# Designing a minibinder against LeuO

The target was the HTH-type transcriptional regulator LeuO, from Pseudomonadota.

Target sequence: MTDLCKLDLNLLKAFVVLLDECNVSRSAQRLSVTQPAMSGILNRLRESFNDPLFVRVQHGMQPTDRAIELGKIARQILTDTPLSTNTPQQAGCLK

Starting binder sequence: SPADPFSKEEVEAYAKELMKLVAGMPGLKRAVKRHLKQGYFIMTILDVLRIVFKERAGEGKKEKKLAKAFEKFYKRVRKRHERKMKKLLN

The two are predicted to dock like this:
């Protein structure tokens, strides 16, 4: 049986990390990429979803309502795909 | 909190088409079914799935063909969604 479990969901994984961190620099560290690379990923996500996804606020960035809704679906897809591992770490903008 | 602009019948028809597109990906199929049952809008589910199909299009000929089929379906549904949203803002 040809294994279709090798789905490359790097862009979707990066979206979930951005939702967890609400911070480009911390997201870049978590994904082991440079900050310019992470900003490029965020731009690709904005194009894909046709939404700003995050807006600058006084002390950081905040997800849009649409990003929050998209994130609920994205997390489940990543949980249900092969090779996704459970990480019991806290999610969102906490910790 | 506004209601889904698609009727129940339209959602069911689009869901049937989507199930054919994800038939070869059981994990994805399961996730789609779960979210439809939970009341997520079909358009939001399709927005996330667009990323999945675009990213896997590079995996091979079969995946590229499937991504093209999904993109045609996505654009059709998105266009209908936008028309319905314009009516609601009238």
């Amino acid at each position: 049986m040809t294994d279709l479990c090798k789905l490359d969901l790097n862009l979707l994984k990066a979206f979930v990390v951005l939702l967890d961190e609400c911070n480009v620099s911390r997201s870049a560290q978590r994904l082991s990429v440079t900050q310019p690379a992470m900003s490029g990923i965020l731009n690709r996500l904005r194009e894909s979803f046709n939404d700003p996804l995050f807006v600058r606020v006084q002390h950081g960035m905040q997800p849009t309502d649409r990003a929050i809704e998209l994130g609920k679906i994205a997390r489940q897809i990543l949980t249900d795909t092969p090779l996704s591992t459970n990480t019991p770490q806290q999610a969102g903008c906490l910790k | 909190s506004p209601a889904d602009p698609f009727s129940k019948e339209e959602v069911e028809a689009y869901a049937k088409e989507l199930m054919k597109l994800v038939a070869g990906m059981p994990g994805l199929k399961r996730a789609v079914k779960r979210h439809l049952k939970q009341g997520y809008f079909i358009m939001t589910i399709l927005d996330v799935l667009r990323i999945v199909f675009k990213e896997r299009a590079g995996e091979g000929k079969k995946e590229k063909k499937l991504a093209k089929a999904f993109e045609k379906f996505y654009k059709r549904v998105r266009k209908r969604h936008e028309r319905k949203m314009k009516k609601l803002l009238n």

Every structure and binding effect described here was predicted by a model, and none should be taken as an experimental result.

## Along the binder's second and third helices

We began in the binder's helix 3 with Thr44→Pro, which was predicted to improve binding greatly. Threonine had rested against the target's Leu70 and Ile73, whereas proline met Glu69. In helix 2, the binder's Arg30 gained a hydrogen bond to the backbone of target Asp80, while its His35 and Tyr40 lost some packing. Proline's rigid ring may have settled the early part of helix 3. This mutant became the parent sequence, the design on which further substitutions were made and against which they were compared.

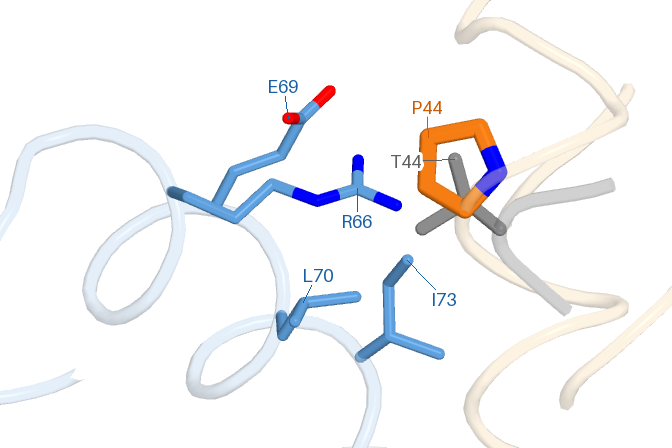
Thr44→Pro, with the old side chain in gray, the new one in orange, and the target's Arg66, Glu69, Leu70 and Ile73 in blue. The close-ups each come from a single predicted structure, whose polar contacts are dashed; the text counts only contacts that most of the models share.

Farther along helix 3, Gly58→Lys was expected to hurt. Glycine had made no lasting contact, and lysine only grazed the target's Leu9. Meanwhile, the binder's Arg30 and Ala31 lost their contacts with target Asp80, suggesting that the binder had shifted with little in return. We kept glycine.

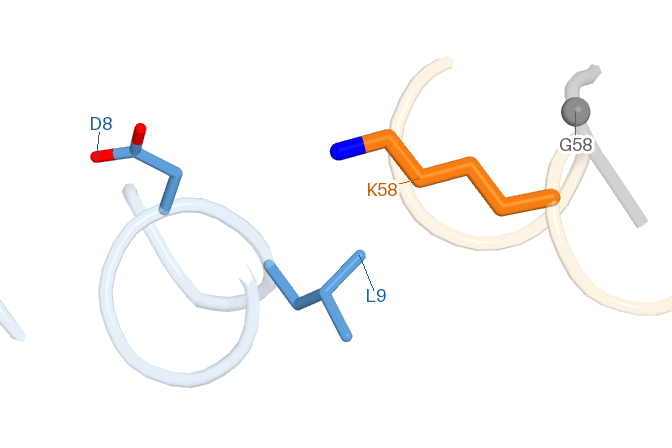
Gly58→Lys beside the target's Asp8 and Leu9.

His35→Leu, in helix 2, was expected to enhance affinity by a wide margin. Histidine had touched only the target's Ile73. Leucine reached Gln76 as well, and the binder's Tyr40 returned to target Lys72 and Ile73, although binder Ile45 slipped off Ile73. A nonpolar side chain probably suited that isoleucine better than a polar ring did. Leu35 joined Pro44 in the parent sequence.

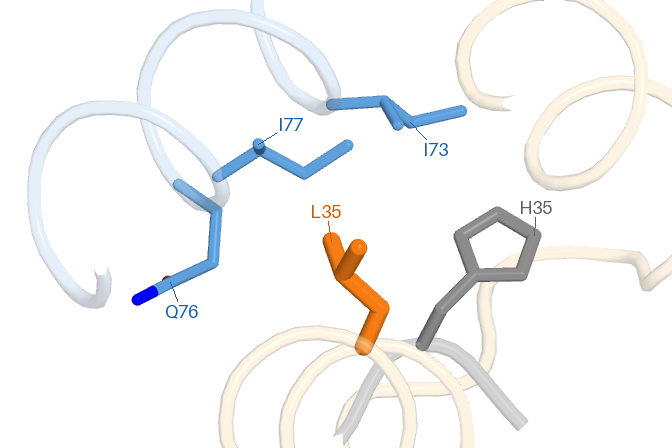
His35→Leu with the target's Ile73, Gln76 and Ile77.

In the loop between these helices, Tyr40→Glu was predicted to be tolerated. The tyrosine had lain against the target's Lys72 and Ile73. Glutamate merely brushed Lys72 and formed no salt bridge, despite the opposite charges. The binder's Ile45 regained Ile73 and its Arg30 leaned on target Asp80, which may have offset the missing ring. With no clear gain, Tyr40 stayed.

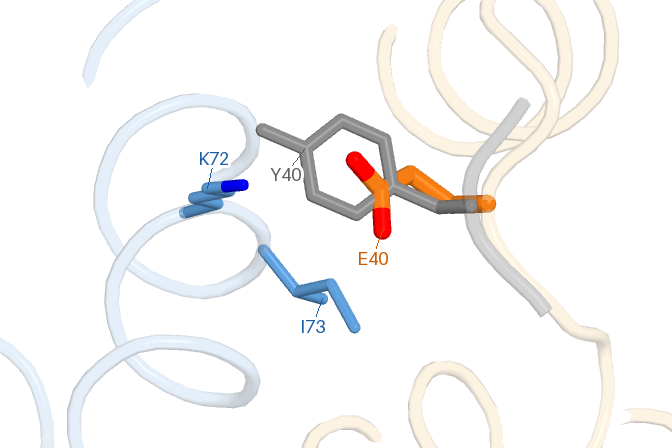
Tyr40→Glu next to the target's Lys72 and Ile73.

Back in helix 2, Leu35→Gln was computed to be strongly unfavorable. Glutamine still met the target's Ile73 but no longer reached Gln76, just as histidine had. Both polar residues had now fared much worse than leucine, which suggested that this position needed a hydrophobic side chain. Leucine was retained.

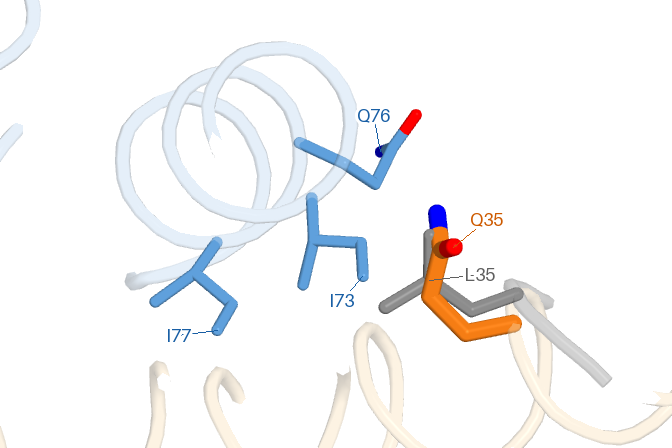
Leu35→Gln with the target's Ile73, Gln76 and Ile77.

## The hydrophobic patch and its margins

Val48→Met, in the middle of helix 3, was predicted to impair binding severely. Valine had nestled among the target's Leu12, Phe49, Leu70, Ile73, Ala74 and Ile77. Methionine kept all of these and extended to Phe15. Touching more of the target was therefore no guarantee of a better fit: the longer, more flexible chain probably crowded a space that valine already filled. The mutant was dropped.

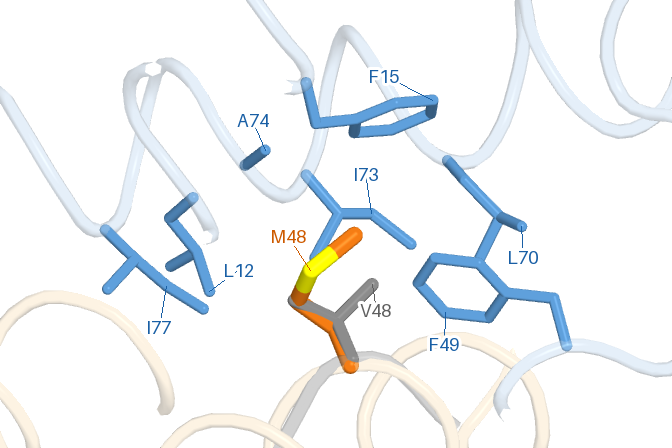
Val48→Met among the target's Leu12, Phe15, Phe49, Leu70, Ile73, Ala74 and Ile77.

Later in the same helix, Arg56→Met was expected to make little difference. Neither side chain held a stable contact with the target, so exchanging a charge for a nonpolar chain had little to act on. The binder's Leu49 came to touch target Ile77 without evident benefit, and the parent sequence stood.

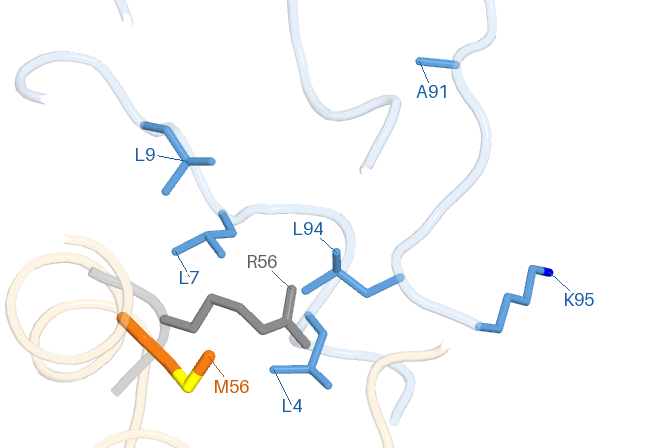
Arg56→Met near the target's Leu4, Leu7, Leu9 and Leu94.

For Ala31→Ser in helix 2, the predicted effect on binding was neutral. Like alanine, serine fitted against the target's Ile77 and Asp80, and its hydroxyl added a hydrogen bond to Asp80. Such a bond may only repay the cost of taking both groups away from water. We stayed with alanine.

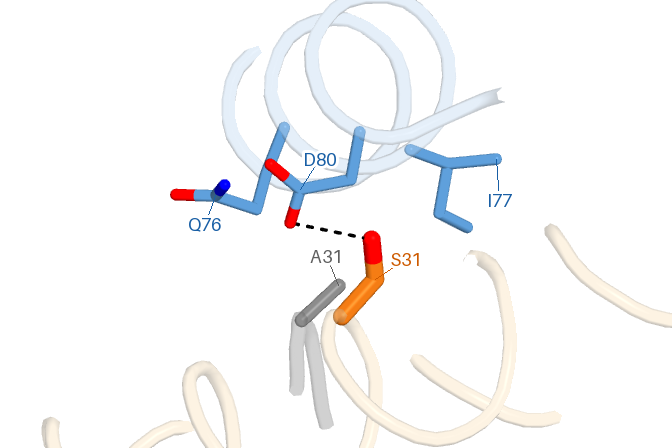
Ala31→Ser facing the target's Gln76, Ile77 and Asp80.

Val48→Thr was expected to reduce affinity. Threonine has nearly the shape of valine, with a hydroxyl in place of a methyl group. It kept the target's Leu12, Ile73, Ala74 and Ile77 but lost Phe49 and Leu70, while the binder's Arg30 gained packing on target Asp80. The hydroxyl was presumably ill suited to such oily surroundings. Taken with the methionine mutant, this suggested that both size and polarity mattered here, and Val48 remained.

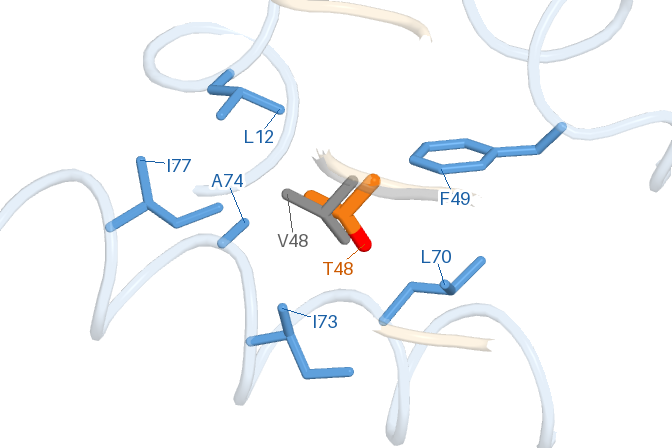
Val48→Thr among the target's Leu12, Phe49, Leu70, Ile73, Ala74 and Ile77.

Toward the end of helix 3, Glu59→Tyr was computed to be neither favorable nor unfavorable. Glutamate had only skimmed the target's Leu9, and tyrosine lay instead against Thr2. The binder's Glu55 also gained a hydrogen bond to the backbone of target Asn10. A contact so near the target's chain end may have been too mobile to matter, and we did not adopt the substitution.

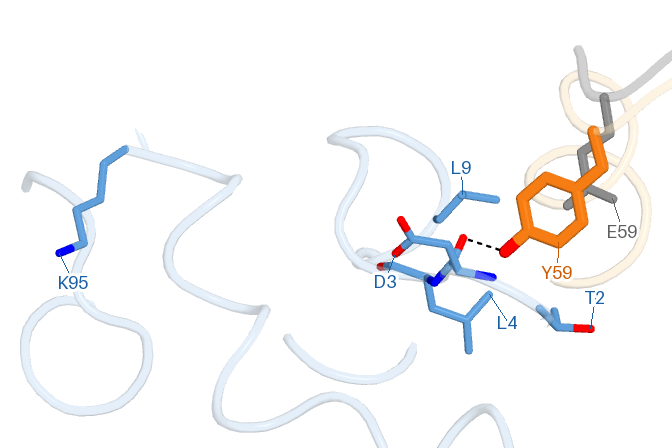
Glu59→Tyr near the target's Thr2, Asp3, Leu4 and Leu9.

Pro44→Ile was predicted to be damaging. Isoleucine kept proline's contact with the target's Glu69 and added Leu70 and Ile73, and binder Glu55 again bonded to the backbone of target Asn10. These gains did not explain the outcome. Threonine had also touched Leu70 and Ile73 and had also fared worse than proline, so proline's advantage plausibly lay in its compact shape or its hold on the backbone. It stayed in the parent sequence.

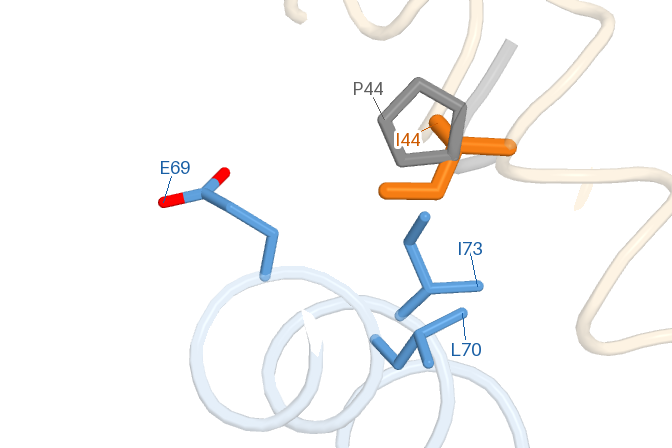
Pro44→Ile with the target's Glu69, Leu70 and Ile73.

## Around helix 2 and across to the target's N-terminal side

In the loop before helix 2, Met25→Phe was expected neither to help nor to hurt. The aromatic ring, like the methionine, found no lasting partner on the target, which probably left its bulk unused. The binder's Leu49 picked up a contact with target Ile77, but the mutant was not carried forward.

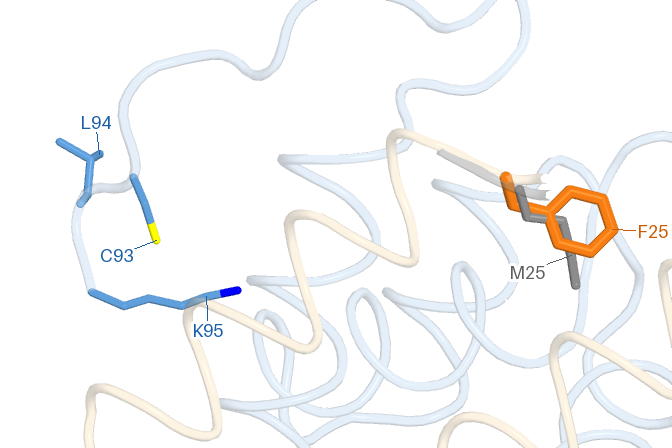
Met25→Phe near the target's Cys93, Leu94 and Lys95.

Leu28→Lys, in helix 2, left the predicted affinity about where it was. Lysine packed against the target's Ile77 as leucine had, presumably through the hydrocarbon part of its chain. Elsewhere, the binder's Leu35 reached target Ile77, its Pro44 reached Ile73, and its Gln38 formed a hydrogen bond with Gln76. These additions brought no net advantage, so Leu28 was kept.

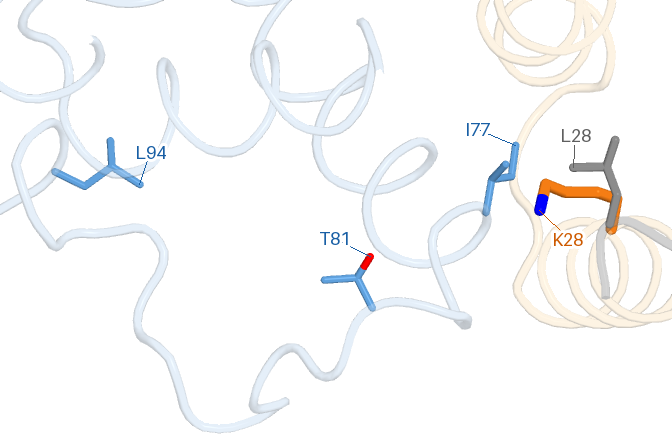
Leu28→Lys beside the target's Ile77, Thr81 and Leu94.

In helix 3, Ile51→Leu was predicted to be tolerated. Isoleucine had sat against the target's Leu11, Leu12, Ser48 and Phe49, and leucine gave up only Ser48. The two isomers offer similar hydrophobic bulk, and the nonpolar partners they shared were likely the ones that counted. The parent sequence was unchanged.

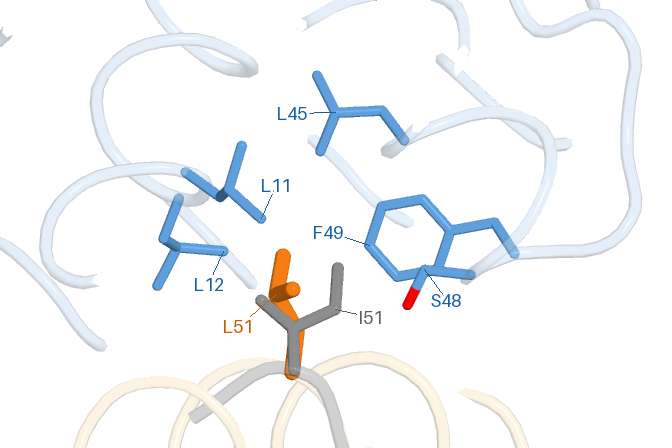
Ile51→Leu against the target's Leu11, Leu12, Leu45, Ser48 and Phe49.

Arg30→Asp reversed a charge in helix 2 and was expected to have little effect on binding. In the parent sequence, arginine made only glancing contact with the target's Asp80. Aspartate made no steady contact at all, while the binder's Leu35 gained target Ile77. A positive charge thus seemed dispensable here, though nothing argued for replacing it, and Arg30 stayed.

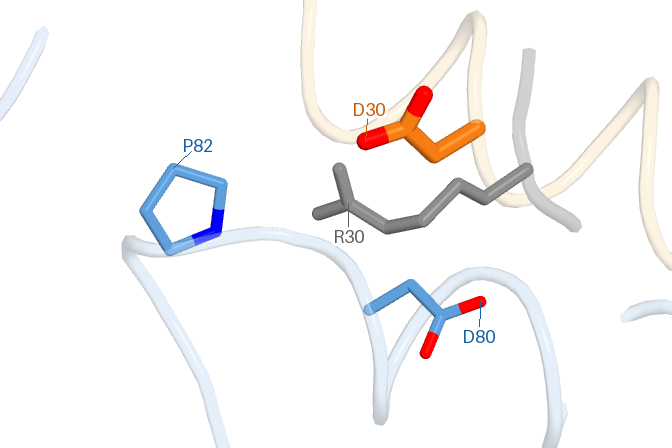
Arg30→Asp near the target's Asp80 and Pro82.

At the same position, Arg30→Asn was computed to be unfavorable. Asparagine grazed the target's Asp80 much as arginine had. The contacts offered no explanation, and neither did the loss of positive charge or length, since aspartate had been tolerated. We set this mutant aside.

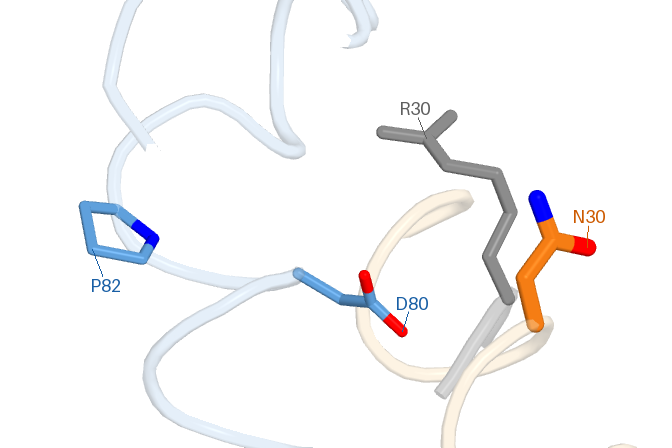
Arg30→Asn near the target's Asp80 and Pro82.

Returning to the loop, Met25→Tyr was predicted to leave binding essentially unchanged. Tyrosine's hydroxyl could in principle form a hydrogen bond, but this side chain engaged the target no more than methionine or phenylalanine had. The position appeared to lie outside the interface, and methionine remained.

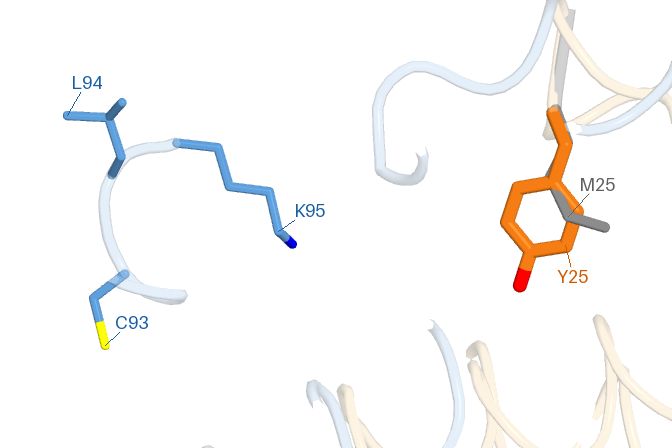
Met25→Tyr near the target's Cys93, Leu94 and Lys95.

Arg56→Lys, in helix 3, was computed to be about neutral. Lysine preserved the charge and settled against the target's Leu7, where arginine had held no steady contact. That peripheral touch evidently added little, in keeping with the indifference to methionine at this position, and the substitution was not taken up.

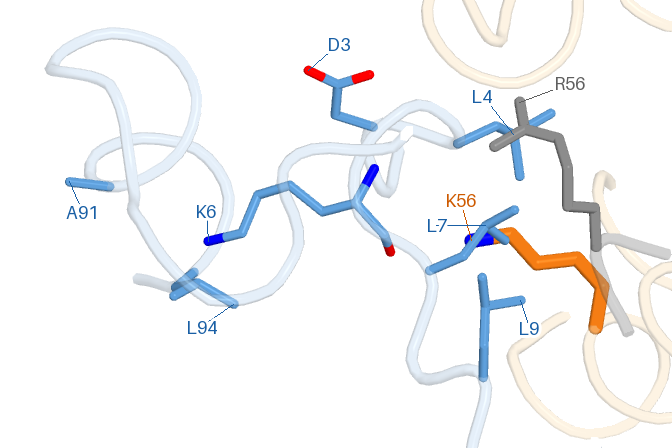
Arg56→Lys near the target's Leu4, Lys6, Leu7 and Leu9.

## The interface as a whole

The best design overall was the parent sequence carrying His35→Leu/Thr44→Pro. It was predicted to bind far better than the starting design, and its interface was modelled with confidence.

Final binder sequence: SPADPFSKEEVEAYAKELMKLVAGMPGLKRAVKRLLKQGYFIMPILDVLRIVFKERAGEGKKEKKLAKAFEKFYKRVRKRHERKMKKLLN

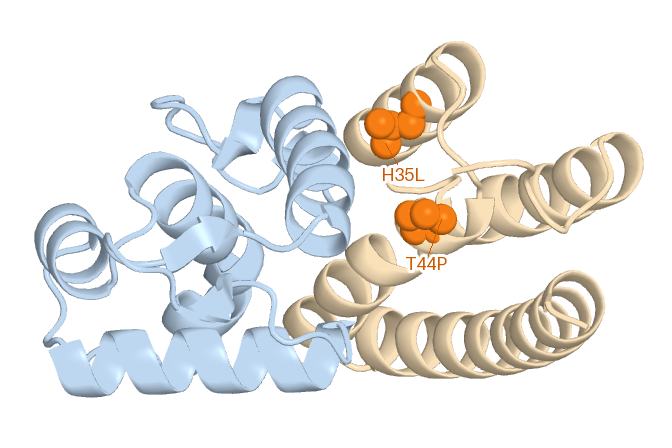
The final complex, with the target in pale blue, the binder in pale orange, and the side chains that differ from the start, Leu35 and Pro44, as orange spheres.

The predictions favored a closely fitted hydrophobic center. Binder position 48 called for a small, branched, nonpolar side chain, valine, to sit among the target's Leu12, Phe49, Leu70, Ile73, Ala74 and Ile77. Beside it, position 51 accepted isoleucine or leucine against target Leu11, Leu12 and Phe49. Leucine was preferred at binder position 35, over the target's Ile73 and Gln76, and proline at position 44, next to target Glu69.

Polar contacts framed this center. The binder's Arg34 formed a salt bridge with target Asp80, its Asp47 formed another with Arg66, and its Glu55 bonded to the backbone of Leu11, although no mutant tested their importance. Binder positions 28, 31 and 40 touched the target yet tolerated the polar replacements tried, while positions 25, 56 and 59 offered no predicted gain.

The predictions argued against extra length or a hydroxyl at binder position 48, polar side chains at 35, threonine or isoleucine at 44, lysine at 58 and asparagine at 30. Above all, they favored side chains whose shape and polarity matched the target's hydrophobic patch over those that simply touched more of it.